# Editing a minibinder for lactoylglutathione lyase

The target is a bacterial lactoylglutathione lyase: MKFAYTILYVQNVPESVTFYEKAFSLKPRFIHESNQYAEMETGGTALAFAAIDLAQSNLPKGFLPNSRSTPPAGIEIGLVSEDVPAAFDQAIQAGAIAVVEPKIKPWGQIVAYVRDLDGILVEICSPI

Starting binder: GEERERRLKELEKQLLRIATEAYKRLRKLFKEAFGKSFIDSDPNDPKERRVFEVGRRLLRYLAENYEEKSEEELLAEAEKYFEEIEKIIQ

Predicted structure:
Amino acid sequence: MKFAYTILYVQNVPESVTFYEKAFSLKPRFIHESNQYAEMETGGTALAFAAIDLAQSNLPKGFLPNSRSTPPAGIEIGLVSEDVPAAFDQAIQAGAIAVVEPKIKPWGQIVAYVRDLDGILVEICSPI
Amino acid sequence: GEERERRLKELEKQLLRIATEAYKRLRKLFKEAFGKSFIDSDPNDPKERRVFEVGRRLLRYLAENYEEKSEEELLAEAEKYFEEIEKIIQ
């Protein structure tokens, strides 16, 4: 087995792609012509987006959709930056919700937390 | 109380500033030595891995000592870690 995808179920796939470009400086790999699925250029494991309607069509018993009006699900996306304070400010300027401002962890890593358009938890952390 | 909480916030801001500047210097040294971003370091290259590990020790030192050491003491000790990195890069 290989860890090939992390797929975020979102309200609007093109909007999430634009948000991740502006907030985190990620580049799209492609957006499917249906606008129901996209991948970001994130190396060997793709960060991807699927529209909630597409995900619901594949999962007849449903799922709990992400929302900014509820606490985030018990999962996070980790993104590495060499300047976490600057990356945090960039994410907020692009419309992310601040959760935890940049702080030094006991092991020396700088870590911050934000929520994306759909309220998905994103950790912004230093390489070491 | 309010005074202790304010002092702790001041020390945390000082630590964040020092650690951020240390990251910027590590990035600069790494790019000058290896021609690439610190994020793209190759764990199979012995020099790149050694520089990465020294950087980790520096940042851990700062995180462990910021409440007890002055800014001057933290910066002086940080310089020893950068000297070690420069010896590895030569």

All structures and binding outcomes described here are computed, not measured.

## G55Y and A63P

Is the G55Y/A63P mutant predicted to be a stronger binder than the parent sequence, here the starting binder, or a weaker one?

Result: A weaker one. In binder helix 2, G55 grazes target I128, and A63 lies beside target I104, K105, P106 and G108. The mutant cannot be placed reliably. Tyrosine may crowd the interface, or proline may disrupt the helix.

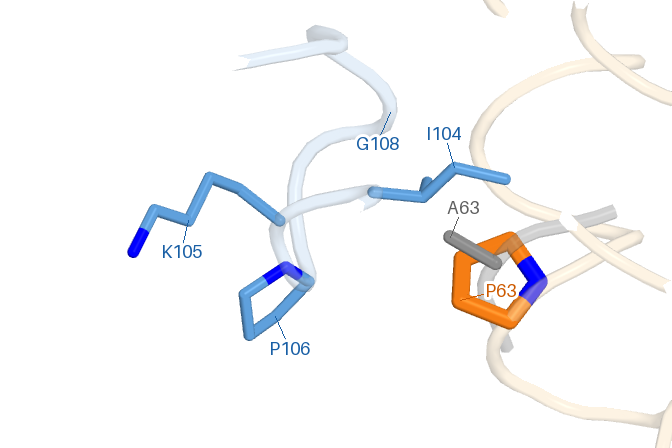
A63P is shown with the old side chain gray, the new one orange, and target I104, K105, P106 and G108 blue. The close-ups each come from a single predicted structure, whose polar contacts are dashed; the discussion ignores those that don't recur across predictions.

## L16A and F52L

What is the binding verdict on L16A with F52L?

Result: Unfavorable, with weaker predicted binding. L16 in binder helix 1 rests against target P85, P102 and I110, while F52 in helix 2 meets target I128. Both edits trim hydrophobic side chains, which may explain why no dependable binding arrangement emerges.

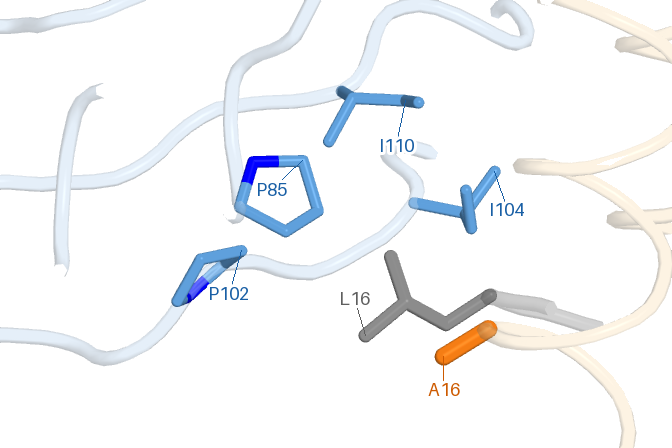
L16A is shown with target P85, P102, I104 and I110.

## R60V

Is the R60V mutant better, worse or the same as the parent sequence for predicted binding?

Result: About the same. R60 in binder helix 2 only brushes target P106, W107 and G108. Valine packs against W107 without evident benefit and is not kept.

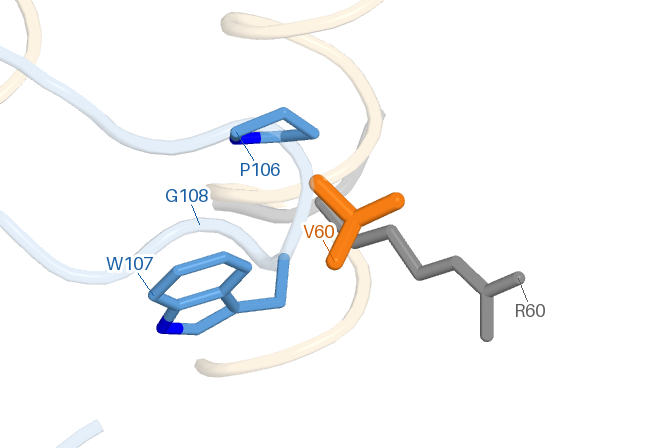
R60V appears beside target P106, W107 and G108.

## F38R

Would the F38R mutant be a stronger or a weaker candidate for binding?

Result: Weaker, the prediction suggests. Binder loop residue F38 packs against target P127 and I128, and its backbone hydrogen-bonds to target E82. Arginine leaves the binder's placement uncertain, perhaps because a charge suits this nonpolar patch poorly.

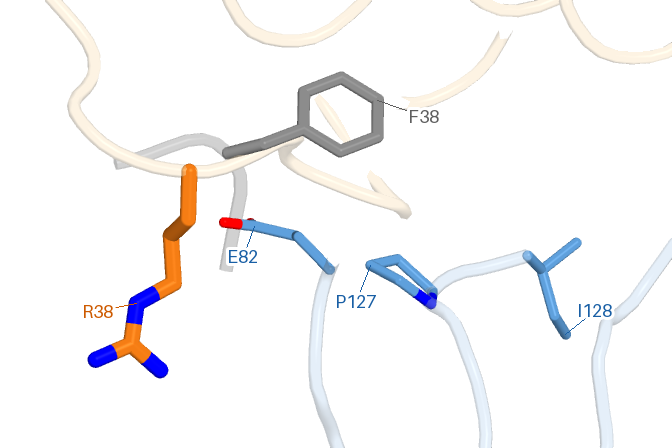
F38R is shown with target E82, P127 and I128.

## F52L

What does F52L alone do to predicted affinity?

Result: It leaves it essentially unchanged, and the edit is not kept. Leucine still meets target I128, although binder L16 loses target P85. This points to L16A, alone or in combination, as the likelier problem in the earlier pair.

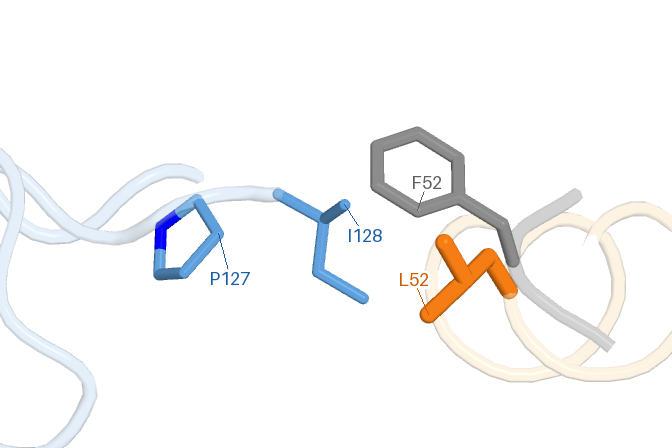
F52L appears beside target P127 and I128.

## Y23V and L59S

Is a colleague right that the Y23V/L59S mutant should bind more poorly than the parent sequence?

Result: No, it is predicted to bind more strongly and becomes the parent sequence. Y23 in binder helix 1 contacts target I110, S126, P127 and I128, hydrogen-bonding to S126 and the I128 backbone. Valine gives up those bonds and meets target E82, P127 and I128. In helix 2, L59S keeps target G108 but loses I128, while binder K24 gains target D83. Smaller side chains may let the helices settle differently, though neither edit is tested alone.

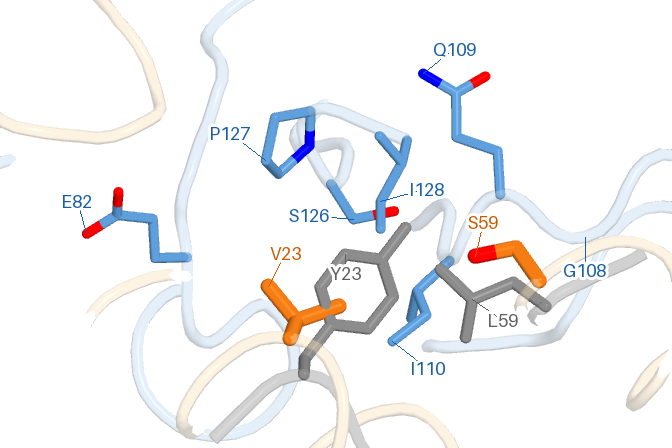
Y23V and L59S are shown with target E82, G108, I110, S126, P127 and I128.

## T20Y and S59I

Which better describes the T20Y/S59I mutant: a stronger binder than the parent sequence, or a weaker one?

Result: A far weaker one, by prediction. T20 in binder helix 1 touches target P85, and binder S59 touches target G108. Both replacements add bulk and may crowd the interface, but without a reliable complex the cause stays open.

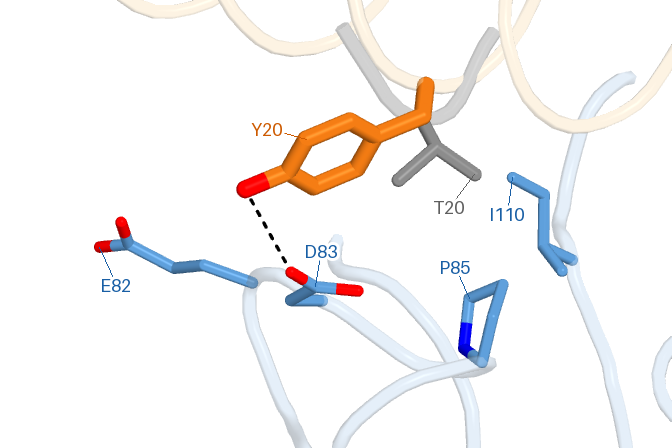
T20Y appears with target E82, D83, P85 and I110.

## F38I

What is the binding verdict on F38I?

Result: Favorable, with stronger predicted binding, so the edit carries forward. Isoleucine keeps target P127 and trades packing against I128 for E82. Binder residues 38 and 39 both lose backbone hydrogen bonds to target E82, so the gain may reflect the fit of a compact hydrophobic side chain.

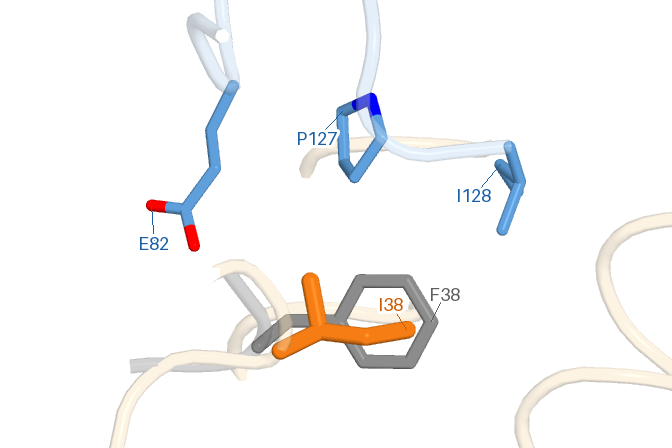
F38I is shown with target E82, P127 and I128.

## S37R

For predicted binding, is the S37R mutant better, worse or the same as the parent sequence?

Result: Worse. Binder loop residue S37 hydrogen-bonds to target E82. Arginine, despite its complementary charge, only packs against it, and binder I39 loses target S81. A short hydroxyl-bearing side chain seems to suit this spot.

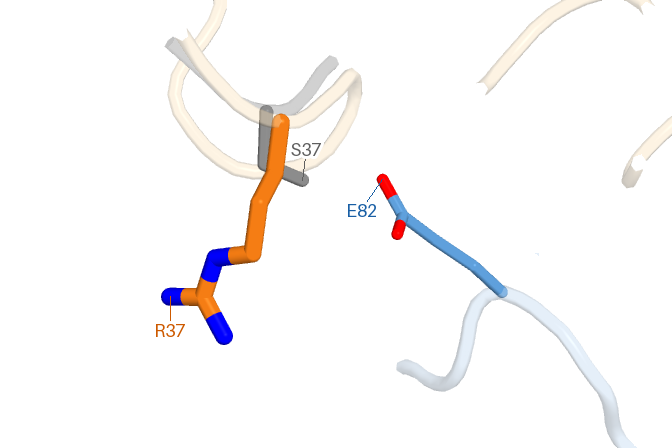
S37R appears beside target E82.

## K24R and L26M

Would the K24R/L26M mutant be a stronger or a weaker candidate?

Result: Neither; modelled binding seems equivalent, and the parent sequence stays. Both edits conserve chemistry in binder helix 1. Arginine keeps lysine's salt bridge to target D83, though not its packing, and methionine meets target I128 as leucine does.

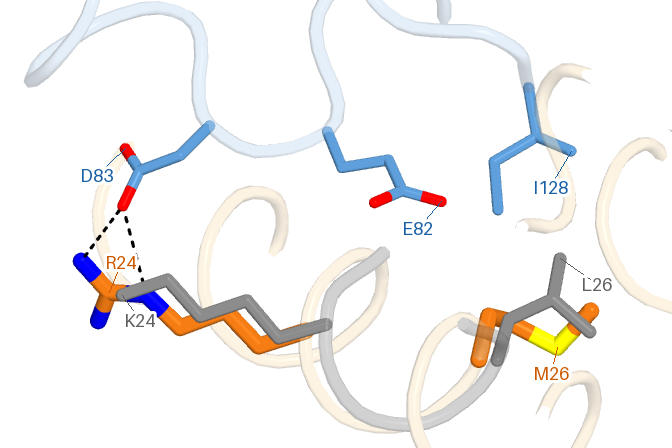
K24R and L26M are shown with target E82, D83 and I128.

## A19G and I38V

What do A19G and I38V together do to predicted affinity?

Result: They lower it. A19 in binder helix 1 rests on target I110, whereas glycine only skims I104 and I110 and may loosen the helix. Binder V38 retains target E82 and P127 and restores a backbone hydrogen bond to E82. Lost nonpolar bulk at either position could be responsible.

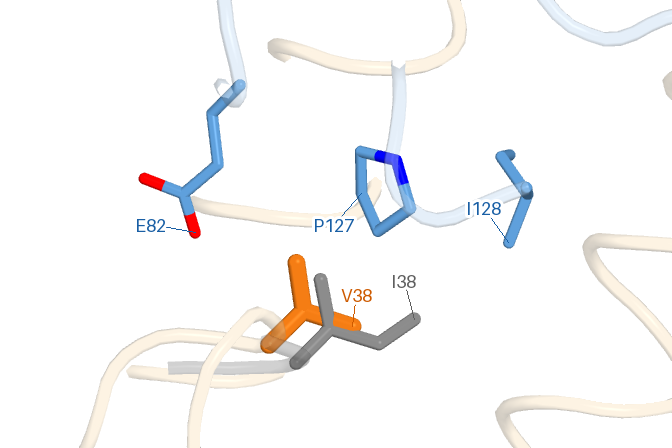
I38V appears with target E82, P127 and I128.

## L16M and S37N

A colleague expects the L16M/S37N mutant to bind more poorly than the parent sequence. Does the prediction agree?

Result: Yes, and by a large margin. Binder M16 adds target K103, I104 and I110 to leucine's P85 and P102, but binder N37 loses serine's hydrogen bond to target E82. Binder T20 shifts from target P85 to D83, and binder I39 loses target S81 and E82. The loosened loop may outweigh the added contacts.

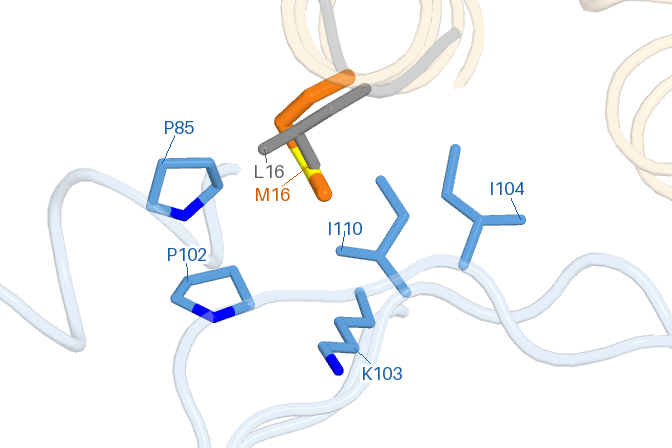
L16M is shown with target P85, P102, K103, I104 and I110.

## R27A and S59M

Is the R27A/S59M mutant a stronger predicted binder than the parent sequence, or a weaker one?

Result: A far stronger one, and both edits carry forward. In binder helix 1, A27 still touches target E82, without arginine's salt bridge. Binder M59 keeps target G108 but drops the hydrogen bond that serine now makes to the target I128 backbone. Binder V23 exchanges target I128 for S126, and binder I39 loses target S81. These contacts do not explain the gain, though both new residues generally favor helices.

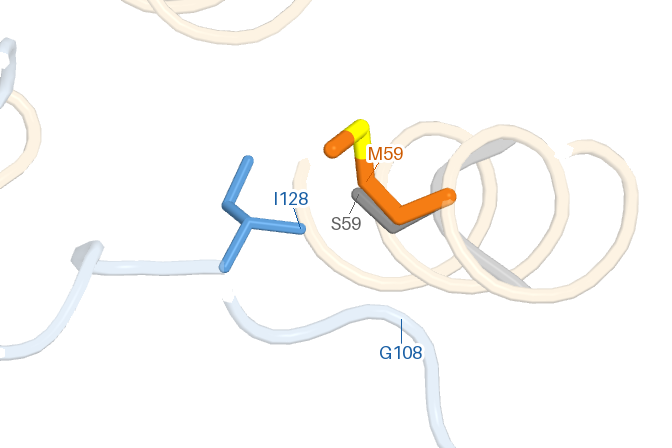
S59M appears beside target G108 and I128.

## I38L

What is the binding verdict on I38L?

Result: Indifferent, with no real predicted change, so isoleucine stays. Both side chains reach target P127 and I128 in this parent sequence, while leucine swaps packing against target E82 for a backbone hydrogen bond. Either shape seems acceptable.

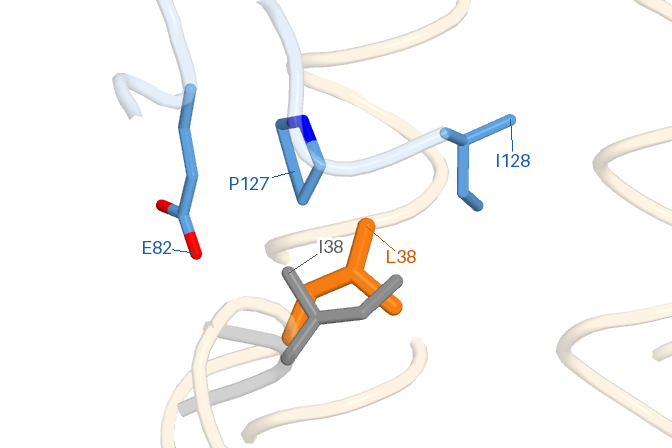
I38L is shown with target E82, P127 and I128.

## M59L and E71F

Is the M59L/E71F mutant expected to bind better, worse or the same as the parent sequence?

Result: Worse. Binder L59 keeps target G108 and adds I128, while position 71 in binder helix 3 has no lasting target contact before or after. The contacts offer no clear explanation.

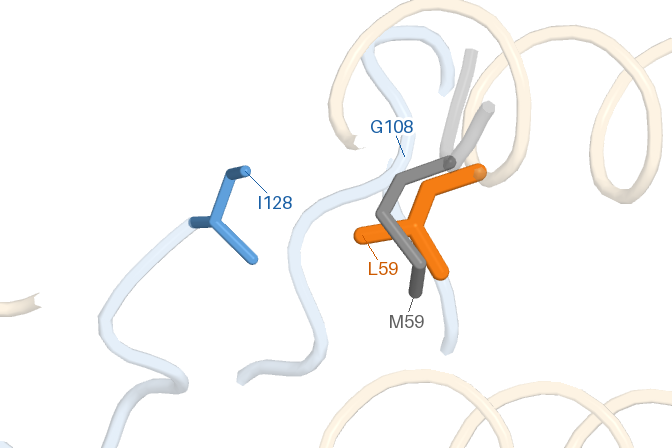
M59L appears beside target G108 and I128.

## L26I and F52M

Would the L26I/F52M mutant be a stronger or a weaker candidate?

Result: Stronger, the prediction suggests, and it becomes the parent sequence. Both positions keep target I128, though M52 loses phenylalanine's contact with target P127. Binder V23 regains target I128 and binder M59 gains target I110, suggesting a closer fit around the target's C-terminus.

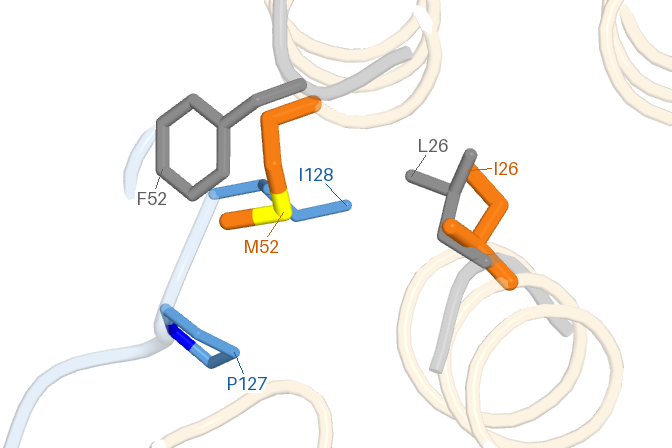
F52M and L26I are shown with target P127 and I128.

## V23W and R56Y

What do V23W and R56Y do to predicted affinity?

Result: They lower it sharply. Binder W23 keeps target S126 and P127 but loses E82 and I128. In binder helix 2, Y56 keeps arginine's contact with target I128, adding G108, Q109 and a hydrogen bond to the P127 backbone. However, binder I26 and M59 lose target I128, and M59 also loses target I110. The large rings may wedge these surfaces apart.

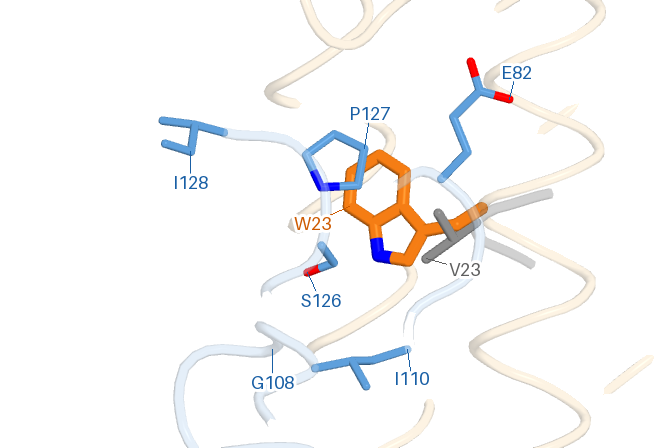
V23W appears with target E82, G108, I110, S126, P127 and I128.

## M59Y and R60S

Is it true, as a colleague thinks, that the M59Y/R60S mutant should bind more poorly than the parent sequence?

Result: Yes, predicted binding is far weaker. Binder Y59 keeps target G108 but loses I110 and I128, while binder S60, like arginine, only grazes target W107 and G108. Binder A19 loses target I104, and binder V23 loses target S126 and I128. Since position 60 tolerates valine in an earlier mutant, tyrosine is the likelier cause.

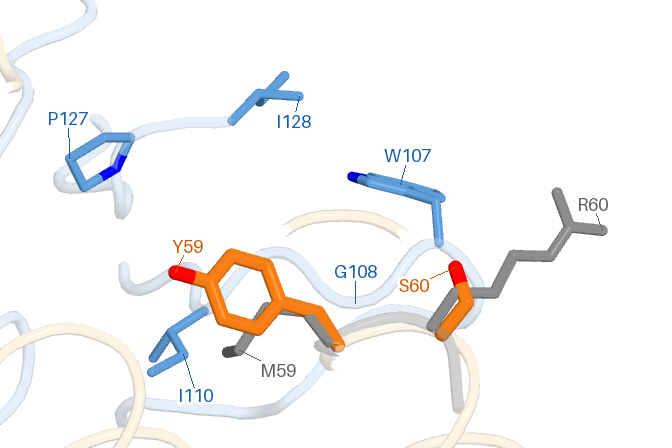
M59Y and R60S are shown with target W107, G108, I110, P127 and I128.

## Y23V, L26I, R27A, F38I, F52M and L59M together

The best design is the L26I/F52M mutant with its inherited edits, and it is predicted to bind far better than the start, in a confidently modelled complex.

Final binder: GEERERRLKELEKQLLRIATEAVKRIAKLFKEAFGKSIIDSDPNDPKERRVMEVGRRLMRYLAENYEEKSEEELLAEAEKYFEEIEKIIQ

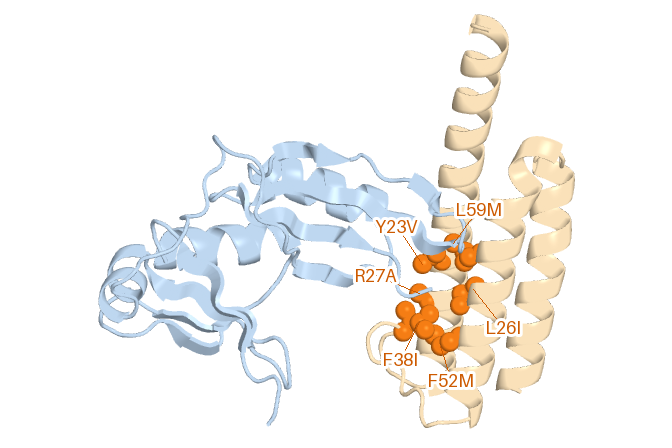
The final complex shows the target in pale blue, the binder in pale orange and side chains that differ from the start as orange spheres.

The predictions favor moderately sized hydrophobic side chains around target P127 and I128: binder V23, I26, M52 and isoleucine or leucine at 38, with R56 packing alongside. Flexible M59 spans target G108, I110 and I128, while binder L15, L16, A19 and T20 cover target P85, P102, I104 and I110. At the acidic loop, the predictions favor binder S37 hydrogen-bonding to target E82, binder A27 and I39 packing against it, and lysine or arginine at binder position 24 pairing with target D83.

They disfavor arginine at binder positions 37 and 38. Less certainly, because the evidence comes from paired edits, they also disfavor large aromatic residues at 20, 23, 55, 56 and 59, smaller residues at 16 and 19, and proline within helix 2.